# Shaping a minibinder for a peptidase M15A domain

The surface this binder covers is mostly loop, bordered by a helix and a little strand, and it mixes exposed hydrophobic side chains with several lysines. It belongs to a Peptidase M15A C-terminal domain-containing protein from Flavobacteriia.

Target sequence: MPKKYKYFSENDFAKSKIILVPCSIKDMRPSTLERLDEAREYAGIPFKVTCGARSLEHELSKGRDGTTSHLVDHDKEILCKAVDLKLSNSSKRMIALRALLRAGFSRIGVYSWGLHVDDDENKPQNVMWYGGY

Starting minibinder, 93 residues: NVLIPASPEARRRFRRNRRRIHRKLRRIERRAERVKAKGPKTRRGKRLTRELGEELITVIEEMGYIVTPEQISAAREANPEDLRDAVDILQQQ

The two are predicted to dock like this:
């Protein structure tokens, strides 16, 4: 039986009809999704996931080095520890940020489109950055 | 439907034009929301939606990606919500 979350299912990670970003909810680390589920409960507003897991092949094709917290690599037993959320409205972004921090996310990227959040233990904790676009 | 870079040079050209191209993406999003609000299934709504799909295909190319036949077909058959979902993904690239 797949793990059930109160607010997130396969449809939240469904690919765009036009642009396929291959991600299944099964590529996400369960503890990260449990934390996201708690954050969603605290926030009281919908979270739209625009990015979850990315394969090593995908990252390398973009000229990246495979160190992203979005990485999934089943051969190395690596599951994705990050999500990108669509939150372009300033007030909703603040509501979401408070909830994400309350749930225990300690790594936040602020972008014009929304927020990147992750709970990747292998990276600096208690950090926030501005990523731009 | 996976985004495949056309070349490193094409991606560098996108990066030099990032601000302009992101404005095009926001314009597509706003126009798609307007069509949704005013009647996406009318003759005018369907025509405008198709025009936005063609613009989206152009933007994917301007971002330095290969546009696949599957993406073209999906963009041409898209409703306004489909277009918005694609813009959301592209804005992260």
């Amino acid at each position: 039986m797949p793990k059930k979350y109160k607010y997130f299912s396969e449809n939240d990670f469904a690919k765009s009809k036009i642009i396929l970003v291959p991600c299944s909810i099964k590529d996400m680390r369960p503890s990260t999704l449990e934390r996201l589920d708690e954050a969603r409960e605290y926030a009281g507003i919908p979270f739209k996931v625009t990015c979850g897991a990315r394969s090593l092949e995908h990252e390398l094709s973009k000229g990246r080095d495979g160190t992203t917290s979005h990485l999934v690599d089943h051969d190395k037993e690596i599951l994705c520890k990050a999500v990108d959320l669509k939150l372009s409205n300033s007030s909703k972004r603040m509501i979401a940020l408070r909830a994400l921090l309350r749930a225990g996310f300690s790594r936040i990227g602020v972008y014009s489109w929304g927020l990147h959040v992750d709970d990747d233990e292998n990276k600096p904790q208690n950090v926030m950055w501005y990523g731009g676009y | 439907n996976v985004l495949i870079p056309a070349s490193p040079e094409a991606r560098r050209r996108f990066r030099r034009n990032r601000r302009r191209i992101h404005r095009k993406l926001r314009r597509i999003e706003r126009r798609a929301e307007r069509v949704k609000a005013k009647g996406p299934k009318t003759r005018r709504g369907k025509r405008l939606t198709r025009e936005l799909g063609e613009e989206l295909i152009t933007v994917i190319e301007e971002m330095g990606y290969i546009v696949t036949p599957e993406q073209i077909s999906a963009a041409r058959e898209a409703n306004p919500e489909d277009l918005r979902d694609a813009v959301d993904i592209l804005q992260q690239q």

Every structure here is modelled, and every effect on binding is a computed judgement of that model, not a measurement. Each step applies swaps to the parent, the best design so far. The first parent is the starting design, which has no reliable placement on the target. All swaps are in the binder, and target residues are identified as such.

## Step 1

Q: What follows from R18K in helix 1 and L83D in helix 4?

A: Predicted binding is about the same, so the parent stays. One swap keeps a positive charge, and the other trades a hydrophobic side chain for an acid. Neither design is placed reliably enough to compare contacts.

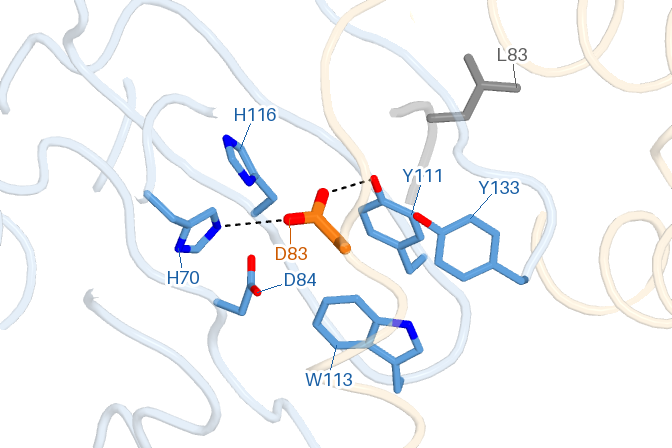
L83D is shown near target H70, D84 and W113, with the old binder laid onto the new pose, the old side chain gray, the new one orange and target residues blue. Here and below, any dashes link polar atoms that lie close in one sampled model; only those that persist from model to model count as bonds in the text.

## Step 2

Q: How do N1L at the N-terminus, R18Y in helix 1 and I89T in helix 4 fare?

A: The calculation disfavors them, and they are dropped. The terminus becomes more hydrophobic, position 18 loses its charge, and position 89 becomes smaller and more polar. Without a dependable pose, the cause stays open.

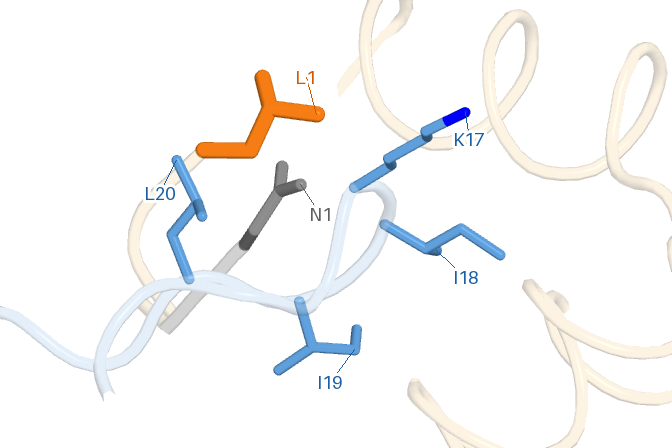
N1L is shown with target K17, I18, I19 and L20.

## Step 3

Q: What happens with P69E in helix 3 and Q92R in helix 4?

A: Predicted affinity hardly moves, and the parent is retained. Adding an acid to one helix and a long basic side chain to another leaves the binder's position unresolved.

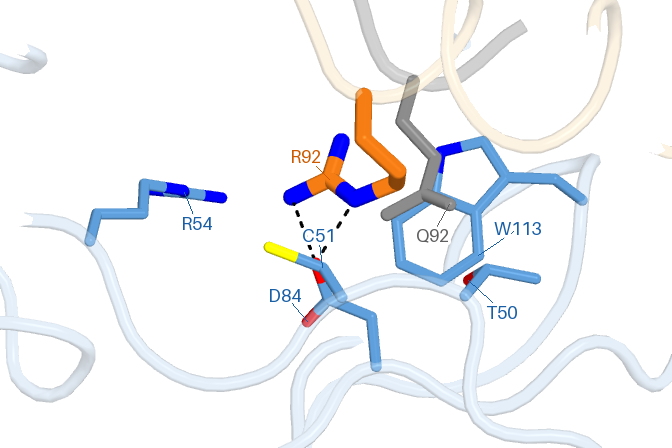
Q92R is shown with target T50, C51, R54, D84 and W113.

## Step 4

Q: What do A75F in helix 3 and Q92Y in helix 4 do?

A: They are predicted to weaken binding and are discarded. Aromatic rings can bury considerable surface, but these find no well-defined place on the target.

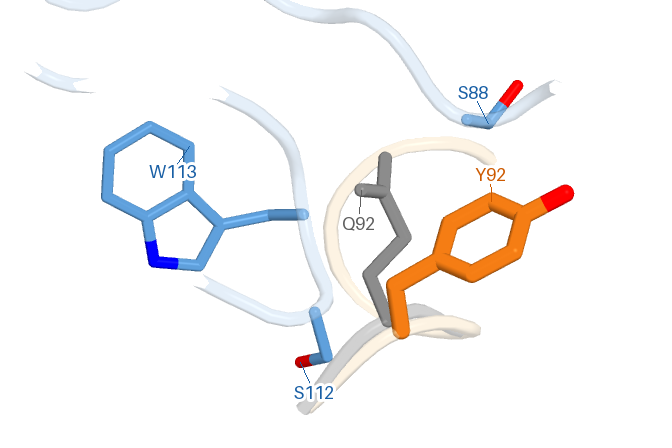
Q92Y appears near target S88, S112 and W113, with the old binder overlaid on the new pose.

## Step 5

Q: How does helix 4 respond to D88T and L90F?

A: Predicted affinity falls, so neither is kept. Position 88 loses a negative charge and position 90 gains a bulky ring, but the placement is too uncertain to blame either.

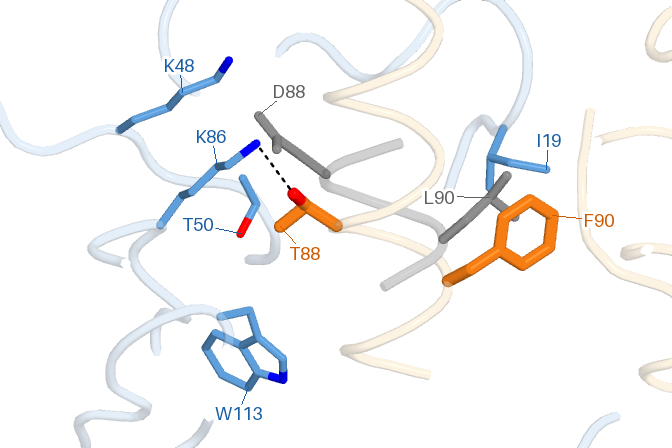
D88T and L90F are shown with target I19, K48, T50 and K86.

## Step 6

Q: What about L90Y and Q92V, also in helix 4?

A: The pair is computed to be unfavorable, and the parent stands. Tyrosine needs more room than leucine, and valine suits helices less well than glutamine, though no trustworthy contacts support either explanation.

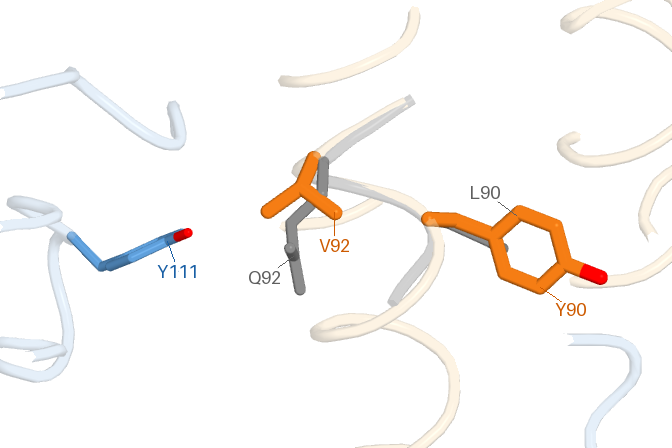
Q92V and L90Y appear with target Y111, with the old binder overlaid on the new pose.

## Step 7

Q: What results from N1F at the terminus, R26Y in helix 1 and D88Y in helix 4?

A: Predicted binding is weaker, and all three are dropped. Polar or charged side chains give way to aromatic ones, and the binder still has no settled orientation.

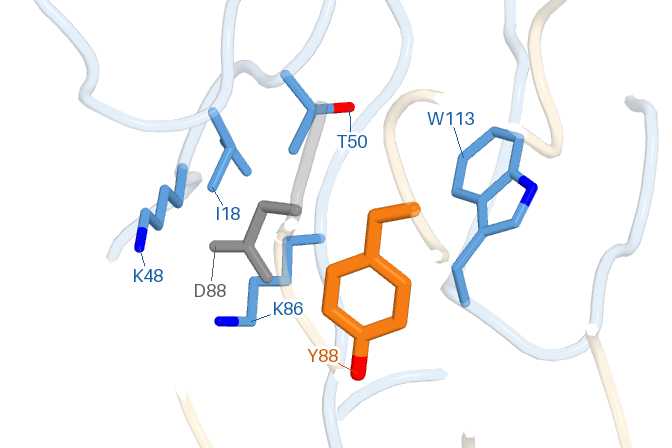
D88Y is shown with target K48, T50, K86 and W113.

## Step 8

Q: How do A75M in helix 3, D88E in helix 4 and Q93I at the C-terminus fare?

A: They are disfavored by the calculation, leaving the parent unchanged. D88E keeps its charge but reaches farther, while the others add hydrophobic bulk. The uncertain pose offers no explanation.

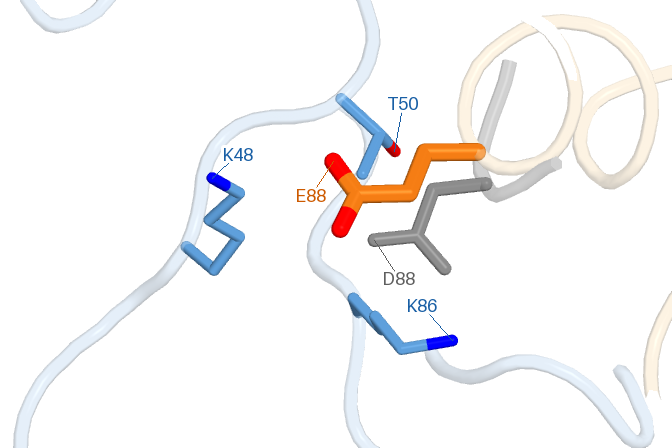
D88E is shown with target K48, T50 and K86.

## Step 9

Q: What is the effect of L83A and A86V in helix 4?

A: Predicted affinity falls, and the pair is set aside. Moving bulk between neighboring helical turns could disturb packing, but no reliable interface is available to check this.

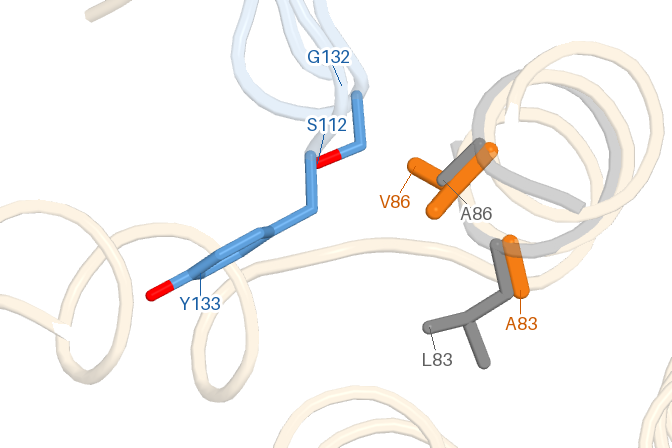
A86V and L83A appear near target S112, G132 and Y133, with the old binder overlaid on the new pose.

## Step 10

Q: What comes of A78V in a loop and I89K in helix 4?

A: These swaps are predicted to weaken binding and are not kept. As in step 2, the isoleucine at 89 gives way to a more polar residue. It may be useful, although neither step isolates it or yields a firm pose.

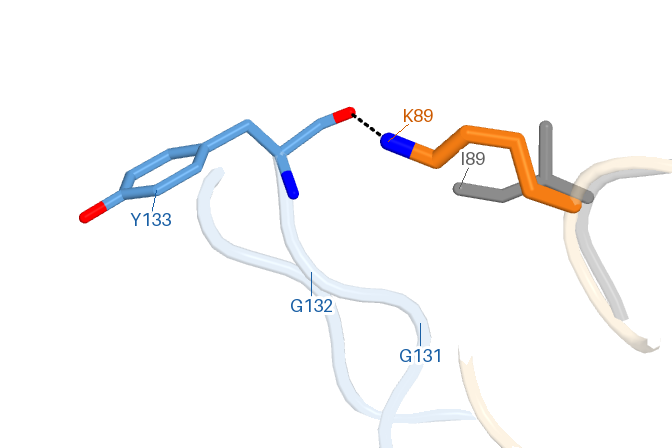
I89K appears near target G131, G132 and Y133, with the old binder overlaid on the new pose.

## Step 11

Q: What if the terminal swap N1L is paired with A74V in helix 3?

A: The combination is computed to be unfavorable, so the starting design remains the parent. Both positions become more hydrophobic without settling where the binder sits.

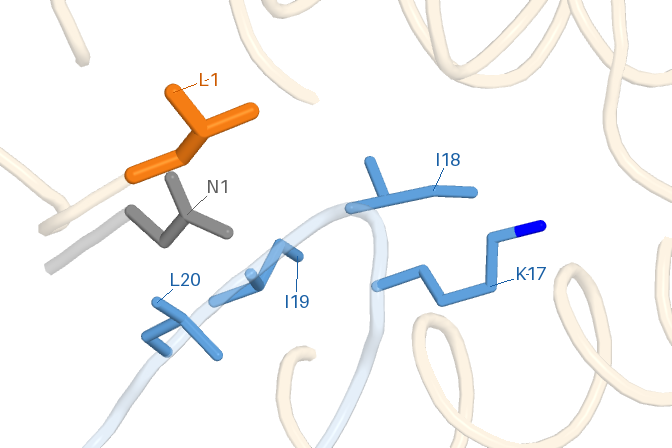
N1L is shown beside the target loop from K17 to L20.

## Step 12

Q: What do P8E and H22F in helix 1 do together with Q92R in helix 4?

A: Predicted binding is far stronger, and this design becomes the parent. The binder now has a well-defined pose. R92 lies against target T50, C51, D84 and W113, and its backbone hydrogen-bonds to target R54. Arginine's long chain and flat, charged tip plausibly suit a site containing an aromatic ring and an acid.

E8 and F22 make no persistent target contact, yet Q92R brought no gain alongside P69E in step 3. The helix 1 swaps may help indirectly, or P69E may have masked a benefit, so the credit belongs to the trio.

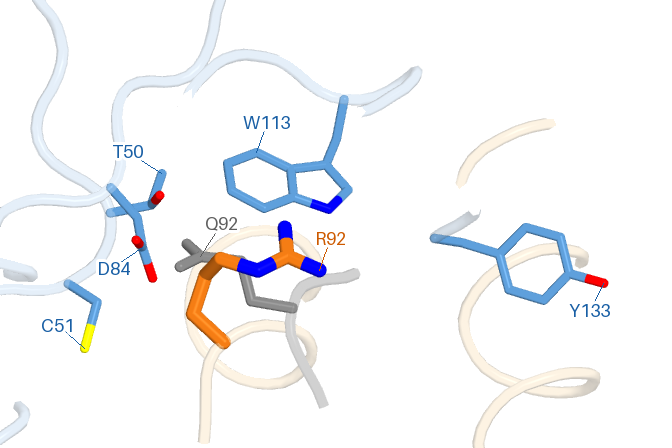
Q92R is shown with target T50, C51, D84 and W113.

## Step 13

Q: How do A75L in helix 3 and R92K in helix 4 fare?

A: Predicted affinity falls sharply, and both are rejected. In the parent, A75 only grazes target I18, while R92 occupies the site beside target W113. With the swaps, the defined pose disappears. Lysine keeps the charge but may fit this site poorly, or leucine may crowd the region near target I18. The step cannot separate these possibilities.

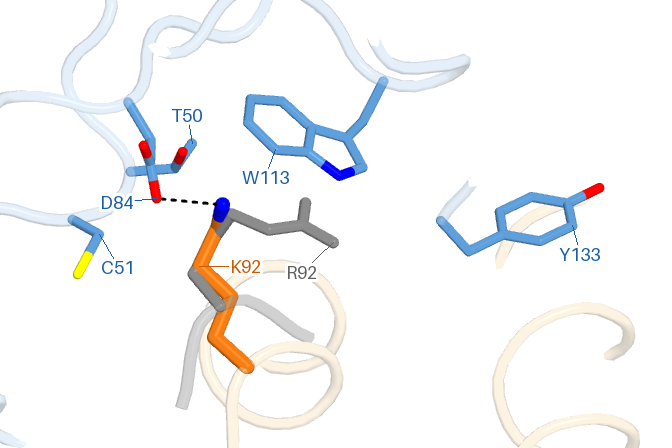
R92K is shown with target T50, C51, D84 and W113.

## Step 14

Q: What follows from R18D in helix 1 and R84I in helix 4?

A: The calculation favors the pair, and both enter the parent. R18 hydrogen-bonds to the backbone of target K62, whereas D18 has no lasting target contact. At binder position 84, an arginine with no steady partner becomes an isoleucine that brushes target K86. Binder Q93 also shifts its packing from target H58 to V21.

These contacts do not readily explain the gain. One possibility is that removing two arginines and adding an acid eases repulsion from a lysine-rich surface.

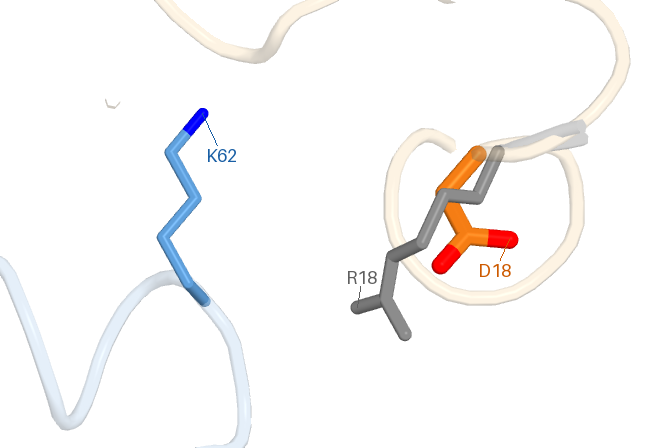
R18D is shown with target K62.

## Step 15

Q: What happens with R11T and R15Y in helix 1 plus R92L in helix 4?

A: Predicted binding is weaker, so the parent stays. Packing between R11 and target S61 becomes a hydrogen bond from T11 to that residue's backbone. R15 hydrogen-bonds to the same backbone and rests against target K62, while Y15 only skims K62. Binder M63 also loses its backbone hydrogen bond to target K62.

L92 keeps the packing partners and backbone hydrogen bond of R92. The losses around target K62 are therefore a plausible cause, although removing the charge at 92 may also matter.

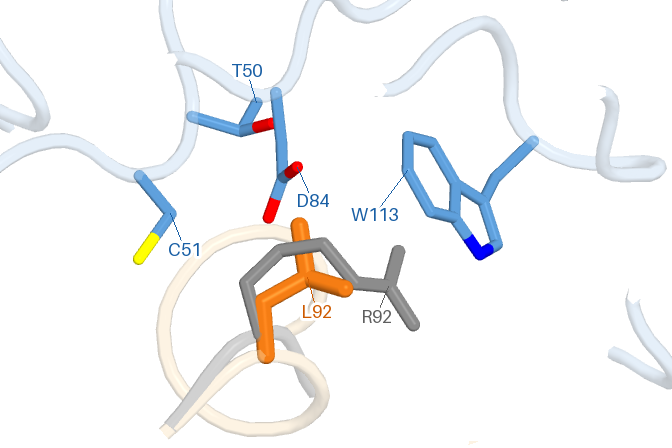
R92L is shown with target T50, C51, D84 and W113.

## Step 16

Q: What is the effect of N1W at the terminus and R11Q in helix 1?

A: Predicted affinity rises, and both swaps are kept. N1 touches target I18 and L20 and hydrogen-bonds to the backbones of target K17 and L20. W1 instead rests on target P22, a familiar pairing of aromatic and proline rings. Q11 preserves the contact with target S61 while shedding a positive charge.

Elsewhere, binder P5 gains packing against target E57 and S61, and binder Y65 against target K62. Binder L3 loses its backbone hydrogen bond with target L20, and binder Q93 leaves target V21. The new packing may outweigh these losses, but neither swap can be credited alone.

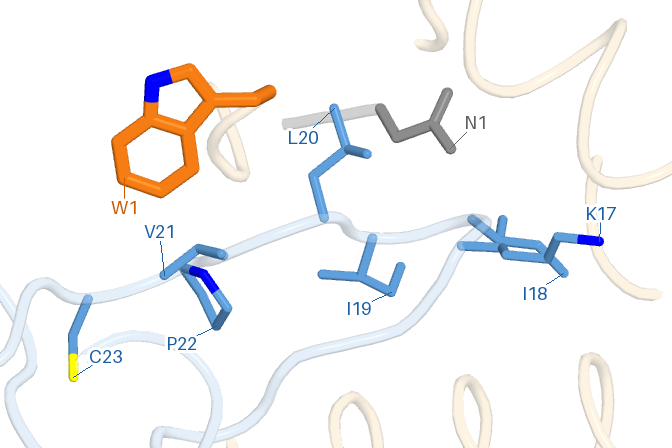
N1W is shown beside the target loop from K17 to C23, including P22.

## What this target wants

The best design comes from step 16 and is strongly favored by the calculation over the start. It carries N1W, P8E, R11Q, R18D, H22F, R84I and Q92R.

Final sequence: WVLIPASEEAQRRFRRNDRRIFRKLRRIERRAERVKAKGPKTRRGKRLTRELGEELITVIEEMGYIVTPEQISAAREANPEDLIDAVDILQRQ

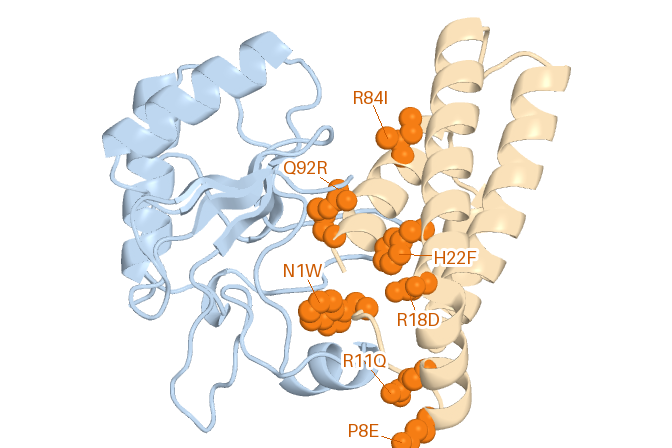
The final complex shows the target in pale blue and the binder in pale orange, with side chains that differ from the start as orange spheres.

The predictions favor hydrophobic cover for the target's exposed loop. Binder L3, L56, I60, A74, A86, I89 and L90 gather around target I18 and I19, while W1 meets target P22. Acids complement the target's lysines: binder D82 pairs with target K17, binder D85 with target K48, and binder E29 and D88 with target K86.

Along the target helix, the favored design combines packing with hydrogen bonds. Binder P5, Q11 and F14 supply packing, while R15, Y65, Q93 and the M63 backbone supply hydrogen bonds among target H58, S61 and K62. Beside target W113 and D84, arginine is the best-supported choice for binder position 92, though leucine reaches the same partners.

The predictions argue against enlarging binder positions 74, 75, 86 or 90, making I89 polar, or replacing R15, D88 or R92, even with a residue of the same charge. Each caution comes from combined swaps, many without a reliable pose. Overall, the calculation favors a binder that keeps its well-engaged arginines at 15 and 92 and sheds those at 11, 18 and 84.